The starting design is a 65-residue minibinder against Ubiquitin-related modifier 1 from Basidiomycota. Its second helix lies across aromatic and aliphatic target side chains, while its first helix and connecting loop add salt bridges.

Target sequence: MPRKTVRLHVPRPGENRGFPLFQPRYTKMATINVTIQMSGGMELLFNNEPVHKVTLLRYYLPAATVSSSSSSLKSTPSRPEPVAEDAEGAEETDVRFLIWYLREFLLEDRDRPELFSQGETVRPGILVLINSTDWELEGELDYVLQDGDEVVFISTLHGG

Starting binder: PSAEAGVRAMIRGLRERLDAVEEQGDGREARKMKKEIFEEITIGYVLAEEIREEEEREREREREQ

The two are predicted to dock like this:
């Protein structure tokens, strides 16, 4: 795919840089920026921070589904992994990946992670909105995240 | 020896580091390191894509001379 001559400078973690000297491609970006909002008490599980902004690569390799300690499967990762579009088996980054990411890196309560997620999905009783729409209408775990998306996780436990 | 291949080799090393950090458990420092490595892998793939596309543009310019 042809590109303009302008290049994106990609900062390293912890590196603070000013305005980029070039513009990215117009047809597709390598990353997406997603805003996560925690509400209804969910923020208590996430360091009392109601808003999290995350940058994700557009593609990932799903984790291996076999968990019997089979280390002989070198080509299949034990965790979801960001990858390039052309990687064999790459899938577009979706809500399934996002829930794993949140549980792995942002969830503060390490003693009771099931209060946020169970298996690949959220705990029963959590509402998920994608751009103000109930995720059931968008495909739930299979919704492919888009740059600029807003995903809201709301606890609906009453009296709890 | 392409620059893209060099970046992809670096990414493989980062994945090996990620595996090693995961063996240390789920403490706050380990999770911070895992997140930083994960972010570096993401940046590496963006860089590899940019390098590949610049090299392809260069080959096209050379063919059109």
């Amino acid at each position: 795919m042809p590109r303009k001559t302008v290049r994106l400078h990609v900062p390293r973690p912890g590196e603070n840089r000013g305005f980029p000297l070039f513009q990215p491609r117009y047809t597709k970006m390598a990353t997406i920026n997603v805003t996560i909002q925690m509400s209804g008490g969910m923020e208590l599980l996430f360091n009392n921070e109601p808003v999290h902004k995350v940058t994700l690569l557009r593609y990932y390799l799903p984790a291996a589904t076999v968990s019997s300690s089979s280390s002989s499967l070198k080509s299949t990762p034990s965790r979801p992994e960001p990858v390039a579009e052309d990687a064999e088996g790459a899938e577009e980054t979706d809500v399934r990946f996002l829930i794993w990411y949140l549980r792995e890196f942002l969830l503060e309560d390490r003693d009771r992670p099931e209060l946020f997620s169970q298996g690949e999905t959220v705990r029963p009783g959590i509402l998920v909105l994608i751009n103000s729409t109930d995720w059931e209408l968008e495909g739930e775990l299979d919704y492919v995240l888009q740059d600029g998306d807003e995903v809201v996780f709301i606890s609906t436990l009453h009296g709890g | 020896p392409s620059a893209e291949a060099g970046v992809r080799a670096m990414i493989r090393g980062l994945r090996e580091r990620l595996d090693a950090v995961e063996e240390q458990g789920d403490g706050r420092e380990a999770r911070k390191m895992k997140k930083e490595i994960f972010e570096e892998i993401t940046i590496g793939y963006v860089l590899a894509e940019e390098i590949r596309e610049e090299e392809e543009r260069e080959r096209e310019r050379e063919r059109e001379q």

All structures and outcomes here come from computation, not measurement. Each round makes substitutions in the incumbent, the best binder so far. Substituted residues are always the binder's, and their contact partners are the target's.

## Round 1

Asp26 to Trp and Glu53 to Tyr replace salt bridges to target Arg110 and Arg25; Arg57 to Lys alters a noncontacting position. Does this version improve on the incumbent?

Prediction: No, binding declines. Tyr53 rests against target Tyr26, but Trp26 finds no steady partner. Losing both charge pairs probably outweighs the new packing.

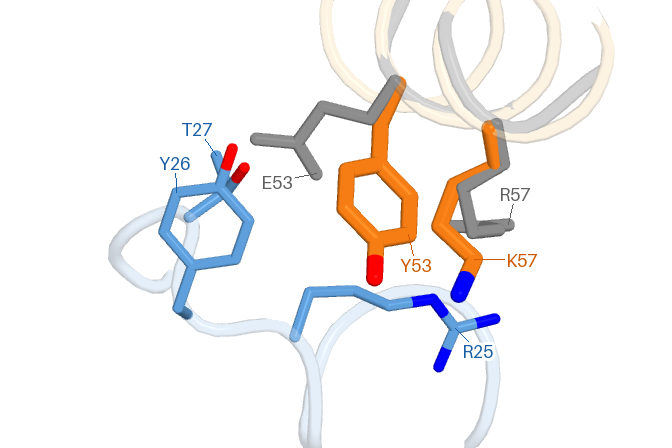
Glu53 to Tyr and Arg57 to Lys near target Arg25 and Tyr26, with old side chains gray, new ones orange and target residues blue. The close-ups each come from a single predicted structure, whose polar contacts are dashed; some don't hold up in repeat predictions, and the text doesn't count them.

## Round 2

Thr42 touches target Leu57, while Ile43 has no steady partner. How do Thr42 to Ala and Ile43 to Val look for binding?

Prediction: Poor; binding deteriorates. Ala42 still reaches Leu57, but the smaller side chains may fill the interface less well.

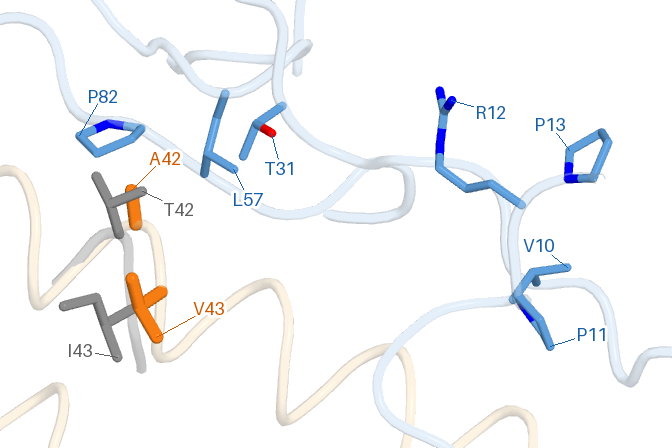
Thr42 to Ala and Ile43 to Val near target Leu57 and Pro82.

## Round 3

Lys34 pairs with target Glu104, Tyr45 covers target Leu57 and Pro82 through Ala84, and Ile51 lacks steady contacts. How do Lys34 to Arg, Tyr45 to Glu and Ile51 to Tyr affect the bound state?

Prediction: Its stability is about the same, so the incumbent stays. Arg34 keeps the salt bridge and Glu45 loses only Pro82, suggesting that the ring at 45 is dispensable.

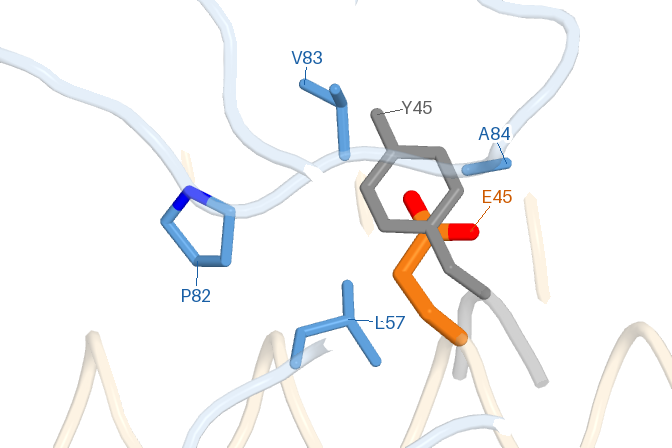
Tyr45 to Glu beside target Leu57, Pro82, Val83 and Ala84.

## Round 4

Arg8 grazes target Ala84 and Asp86; Arg15 pairs with target Glu81 and hydrogen-bonds to the Pro82 backbone. Do Arg8 to Tyr, Arg15 to Gly and Tyr45 to Phe make a better binder?

Prediction: No, a worse one. Phe45 preserves the tyrosine's packing, but Gly15 loses both polar links and may also loosen the helix.

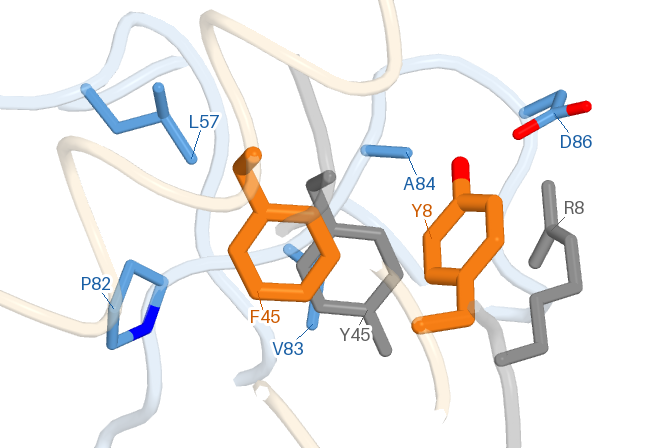
Tyr45 to Phe and Arg8 to Tyr near target Leu57, Ala84 and Asp86.

## Round 5

Arg15 to Tyr and Asp26 to Glu alter the partners of target Glu81 and Arg110. Arg31 to Tyr replaces a hydrogen-bond donor to the target backbone at Phe105 and Leu107. Which binds more tightly, variant or incumbent?

Prediction: The incumbent, by far. The variant has no reliable placement, plausibly because two anchoring arginines disappear together.

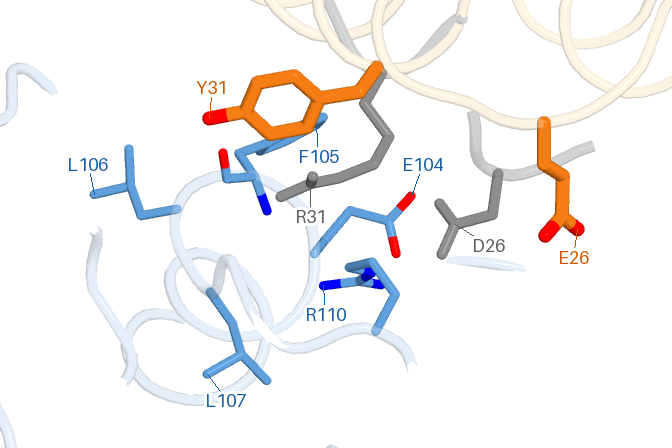
Arg31 to Tyr and Asp26 to Glu, overlaid on the incumbent's pose near target Phe105, Leu107 and Arg110.

## Round 6

Lys34 to Met removes the charge facing target Glu104, and Glu50 to Trp enlarges a residue without steady contacts. Does binding improve?

Prediction: No, it declines sharply, and the pose is uncertain. The lost salt bridge is a likely cause, though tryptophan's bulk could contribute.

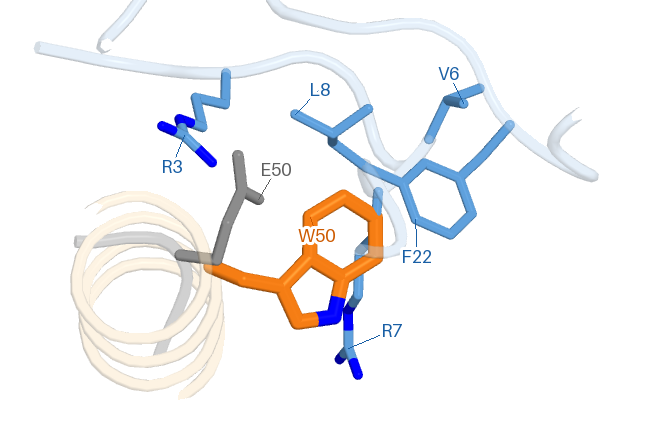
Glu50 to Trp, overlaid on the incumbent's pose near target Leu8 and Phe22.

## Round 7

Arg8 to His changes a glancing contact, while Arg31 to Glu reverses a charge beside target Phe105, Leu107 and Arg110. How does binding look?

Prediction: Poor; it weakens, with no dependable pose. Glutamate might suit Arg110, but cannot donate arginine's hydrogen bonds to the backbone.

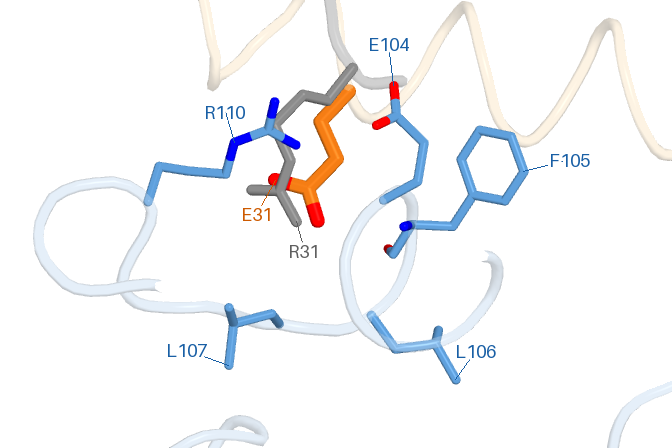
Arg31 to Glu near target Phe105, Leu107 and Arg110.

## Round 8

Asp19 pairs with target Arg79, and Lys35 leans on target Phe105. What do Asp19 to Glu and Lys35 to Tyr do to the bound state?

Prediction: They destabilise it. The placement is unclear, so contacts cannot explain the loss.

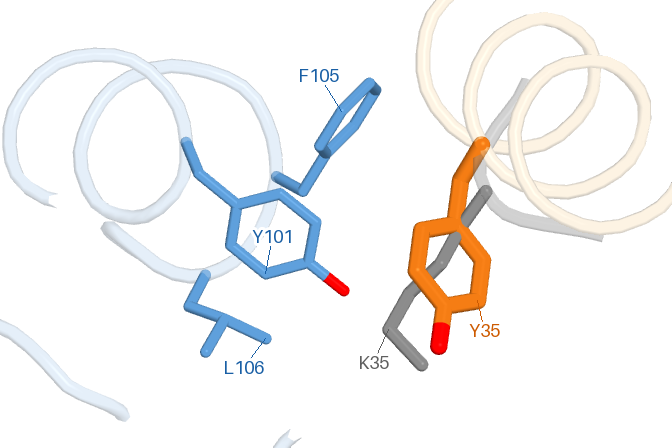
Lys35 to Tyr near target Tyr101, Phe105 and Leu106.

## Round 9

Phe38 nestles among target Pro82, Phe97, Trp100, Tyr101 and Phe105; Glu49 has no steady partner. Is the variant with Phe38 to Gln and Glu49 to Trp better?

Prediction: No, far worse, without a settled pose. Polar glutamine is probably a poor replacement for a ring in this aromatic pocket.

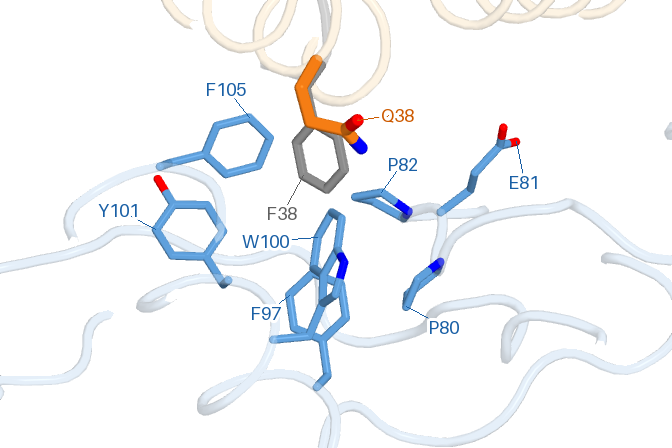
Phe38 to Gln among target Phe97, Trp100, Tyr101 and Phe105.

## Round 10

Lys35 to Arg and Val46 to Ile enlarge residues touching target Phe105 and Ala30, respectively. Which design binds more tightly?

Prediction: The incumbent does. Arg35 adds target Leu106, and Ile46 moves to target Thr31. These contacts offer no clear reason for the decline.

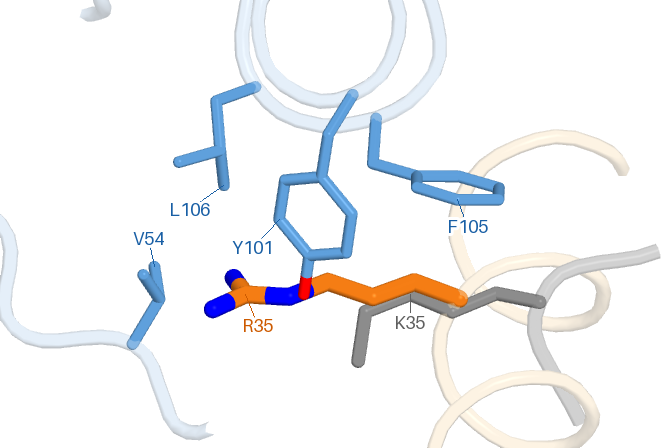
Lys35 to Arg beside target Phe105 and Leu106.

## Round 11

Glu22 pairs with target Arg79, while Glu39 and Ile41 brush target Tyr101 and Pro82. Do Glu22 to Asp, Glu39 to Asp and Ile41 to Thr improve binding?

Prediction: No, binding declines. Asp22 keeps its bridge, Asp39 hydrogen-bonds to Tyr101 and Thr41 meets Pro82. However, binder Arg31 loses its hydrogen bond to target Phe105, possibly outweighing those gains.

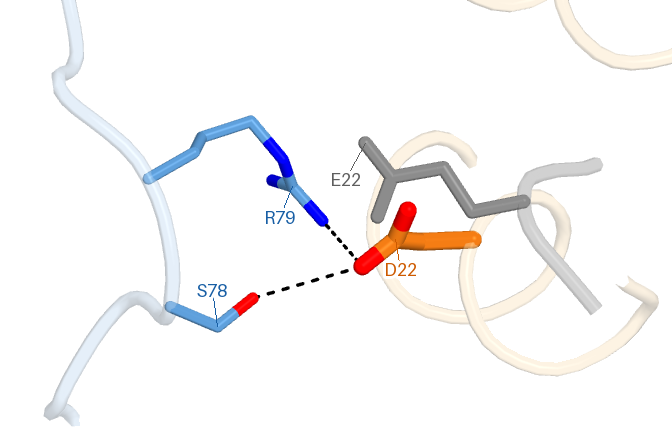
Glu22 to Asp beside target Ser78 and Arg79.

## Round 12

Lys35 touches target Phe105, and both Thr42 and Tyr45 touch target Leu57. How do Lys35 to His, Thr42 to Met and Tyr45 to Glu look?

Prediction: Promising; binding improves, and all three carry forward. His35 keeps Phe105 and adds packing and a hydrogen bond with target Tyr101. Met42 spans target Leu56, Leu57 and Pro82, while Glu45 retains Leu57 and Val83. Fuller packing at 35 and 42 may explain the gain, though neither is tested alone.

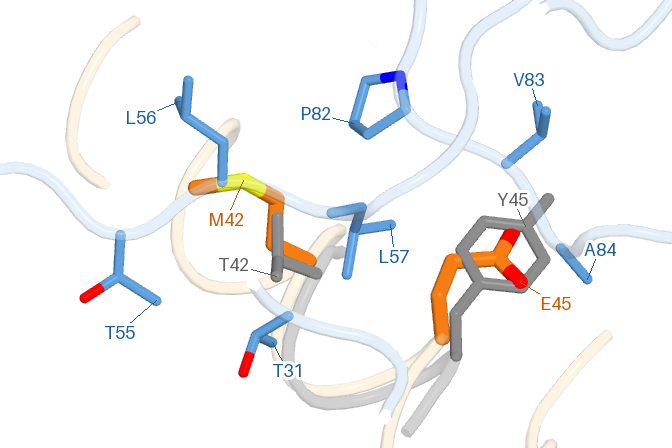
Tyr45 to Glu and Thr42 to Met near target Leu56, Leu57, Pro82 and Val83.

## Round 13

Arg31 holds the target backbone at Phe105 and Leu107, Lys34 pairs with target Glu104, and Glu49 remains unpartnered. How do Arg31 to Ser, Lys34 to Arg and Glu49 to Gln affect the bound state?

Prediction: It is destabilised. Arg34 keeps the bridge, but Ser31 bonds to the Glu104 backbone instead, perhaps lacking the reach for the original links.

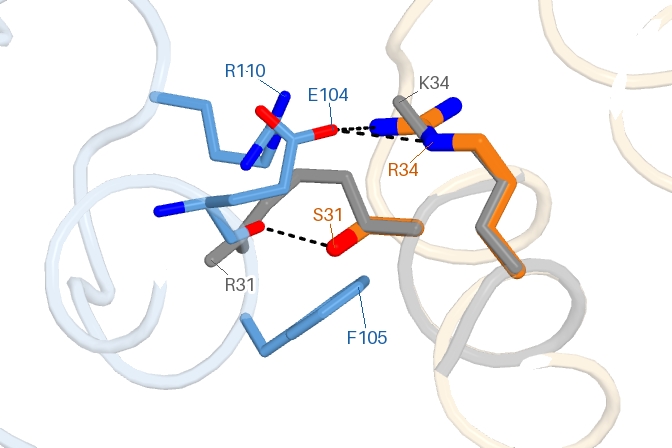
Arg31 to Ser and Lys34 to Arg near target Glu104, Phe105 and Arg110.

## Round 14

Arg15 to Glu reverses the charge facing target Glu81, and Met42 to Leu reshapes the contact with target Leu56, Leu57 and Pro82. Is this the better binder?

Prediction: No, much worse, with no trustworthy pose. Repulsion from Glu81 is plausible, and branched leucine may also fit less well.

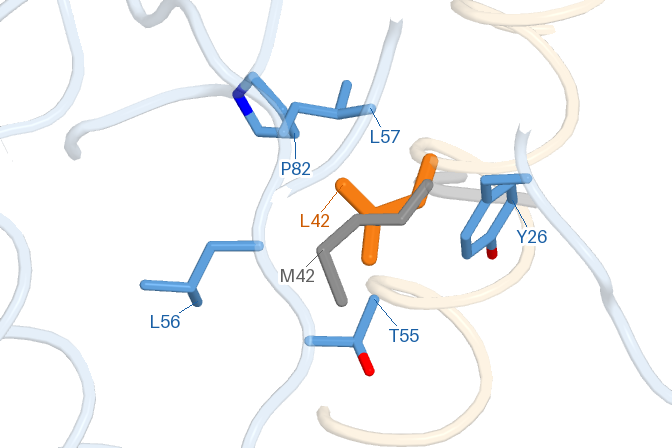
Met42 to Leu near target Leu56, Leu57 and Pro82.

## Round 15

Glu40 to Leu and Gly44 to Leu change positions without steady target contacts. Which binds more tightly, variant or incumbent?

Prediction: The variant, which becomes the incumbent. Neither leucine gains a steady partner, but binder Glu49 now meets target Ala84, and Met42 leaves target Leu56. The benefit may be indirect, since leucine favors a helix more than glycine does.

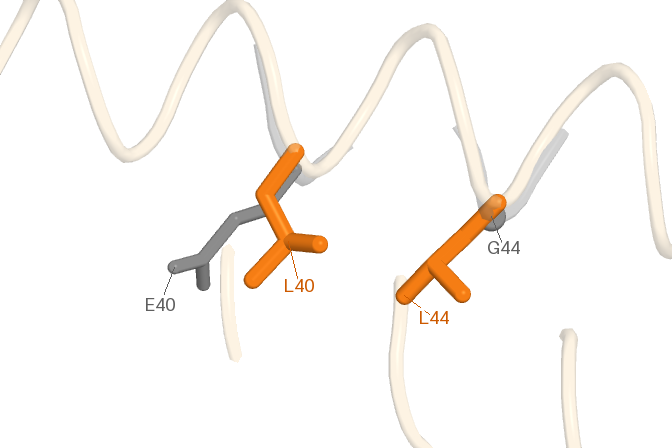
Glu40 to Leu and Gly44 to Leu, with no target residue close enough to draw.

## Round 16

His35 hydrogen-bonds to target Tyr101, and Glu49 touches target Ala84 near the like-charged Glu85. Do His35 to Leu and Glu49 to Gly improve binding?

Prediction: No, it declines. Leu35 touches target Tyr101 and Phe105 without the hydrogen bond, while Gly49 loses contact and may weaken the helix. Either could be responsible.

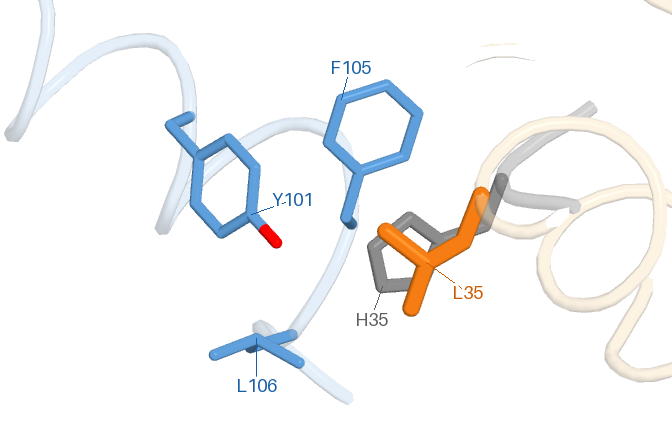
His35 to Leu beside target Tyr101 and Phe105.

## Round 17

Lys34 and Arg52 form salt bridges with target Glu104 and Glu85. How do Lys34 to Trp and Arg52 to His look?

Prediction: Very poor; binding deteriorates greatly and the pose is unresolved. As in round 6, losing the positive charge at 34 may contribute.

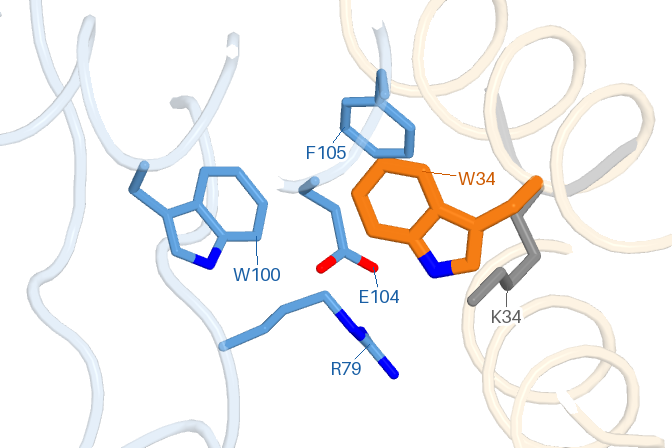
Lys34 to Trp, overlaid on the incumbent's pose near target Trp100 and Glu104.

## Round 18

Lys34 pairs with target Glu104, Glu49 touches target Ala84, and Ile51 skims target Leu8. What do Lys34 to Arg, Glu49 to Ala and Ile51 to His do to the bound state?

Prediction: They strongly destabilise it. No reliable pose emerges to show why.

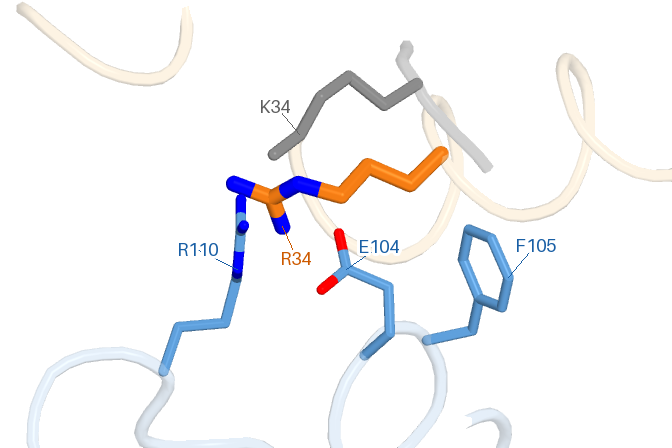
Lys34 to Arg near target Glu104, Phe105 and Arg110.

## Round 19

Lys34 to Arg and Glu49 to Ala again alter the partners of target Glu104 and Ala84, this time with binder Ile51 unchanged. Is this variant better than the incumbent?

Prediction: Yes, and both substitutions are kept. Arg34 holds Glu104, Ala49 touches target Glu85, and binder Arg31 trades its bond to target Leu107 for a salt bridge with Glu108. Relieving repulsion from Glu85 may help. Round 18 differs only by His51, implicating that substitution in its loss.

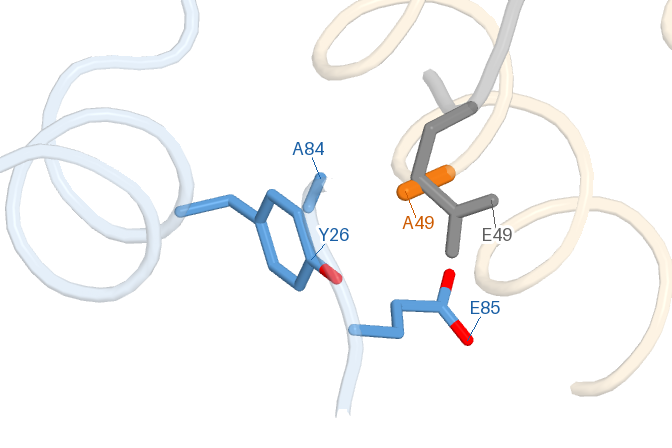
Glu49 to Ala near target Tyr26, Ala84 and Glu85.

## What the target favors

The best design overall: PSAEAGVRAMIRGLRERLDAVEEQGDGREARKMRHEIFELIMILEVLAAEIREEEEREREREREQ

It carries Arg34, His35, Leu40, Met42, Leu44, Glu45 and Ala49. Its interface is confidently modelled, and it is predicted to bind far better than the start.

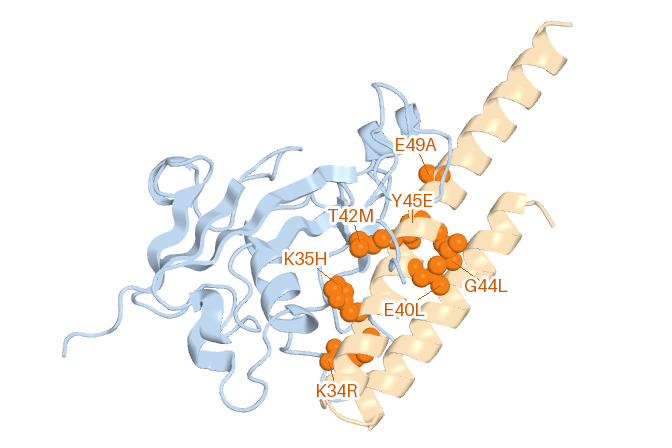
The final complex, with the target pale blue, the binder pale orange and substituted side chains as orange spheres.

The predictions favor a packed core: binder Phe38 in the target's aromatic pocket, flexible Met42 against target Leu57 and Pro82, and His35 both packing and hydrogen-bonding at target Tyr101. Around it, they favor positive binder residues at 15, 31, 34 and 52, facing target Glu81, Glu108, Glu104 and Glu85, and acidic ones at 19, 22 and 26 for target Arg79 and Arg110. Neutral Ala49 and helix-friendly leucines at 40 and 44 also appear to suit the binder.

They disfavor a polar residue at binder position 38, histidine at 51, new glycines within helices, and removing or reversing the anchoring charges. Because substitutions come in groups, most of these single-position preferences remain inferences.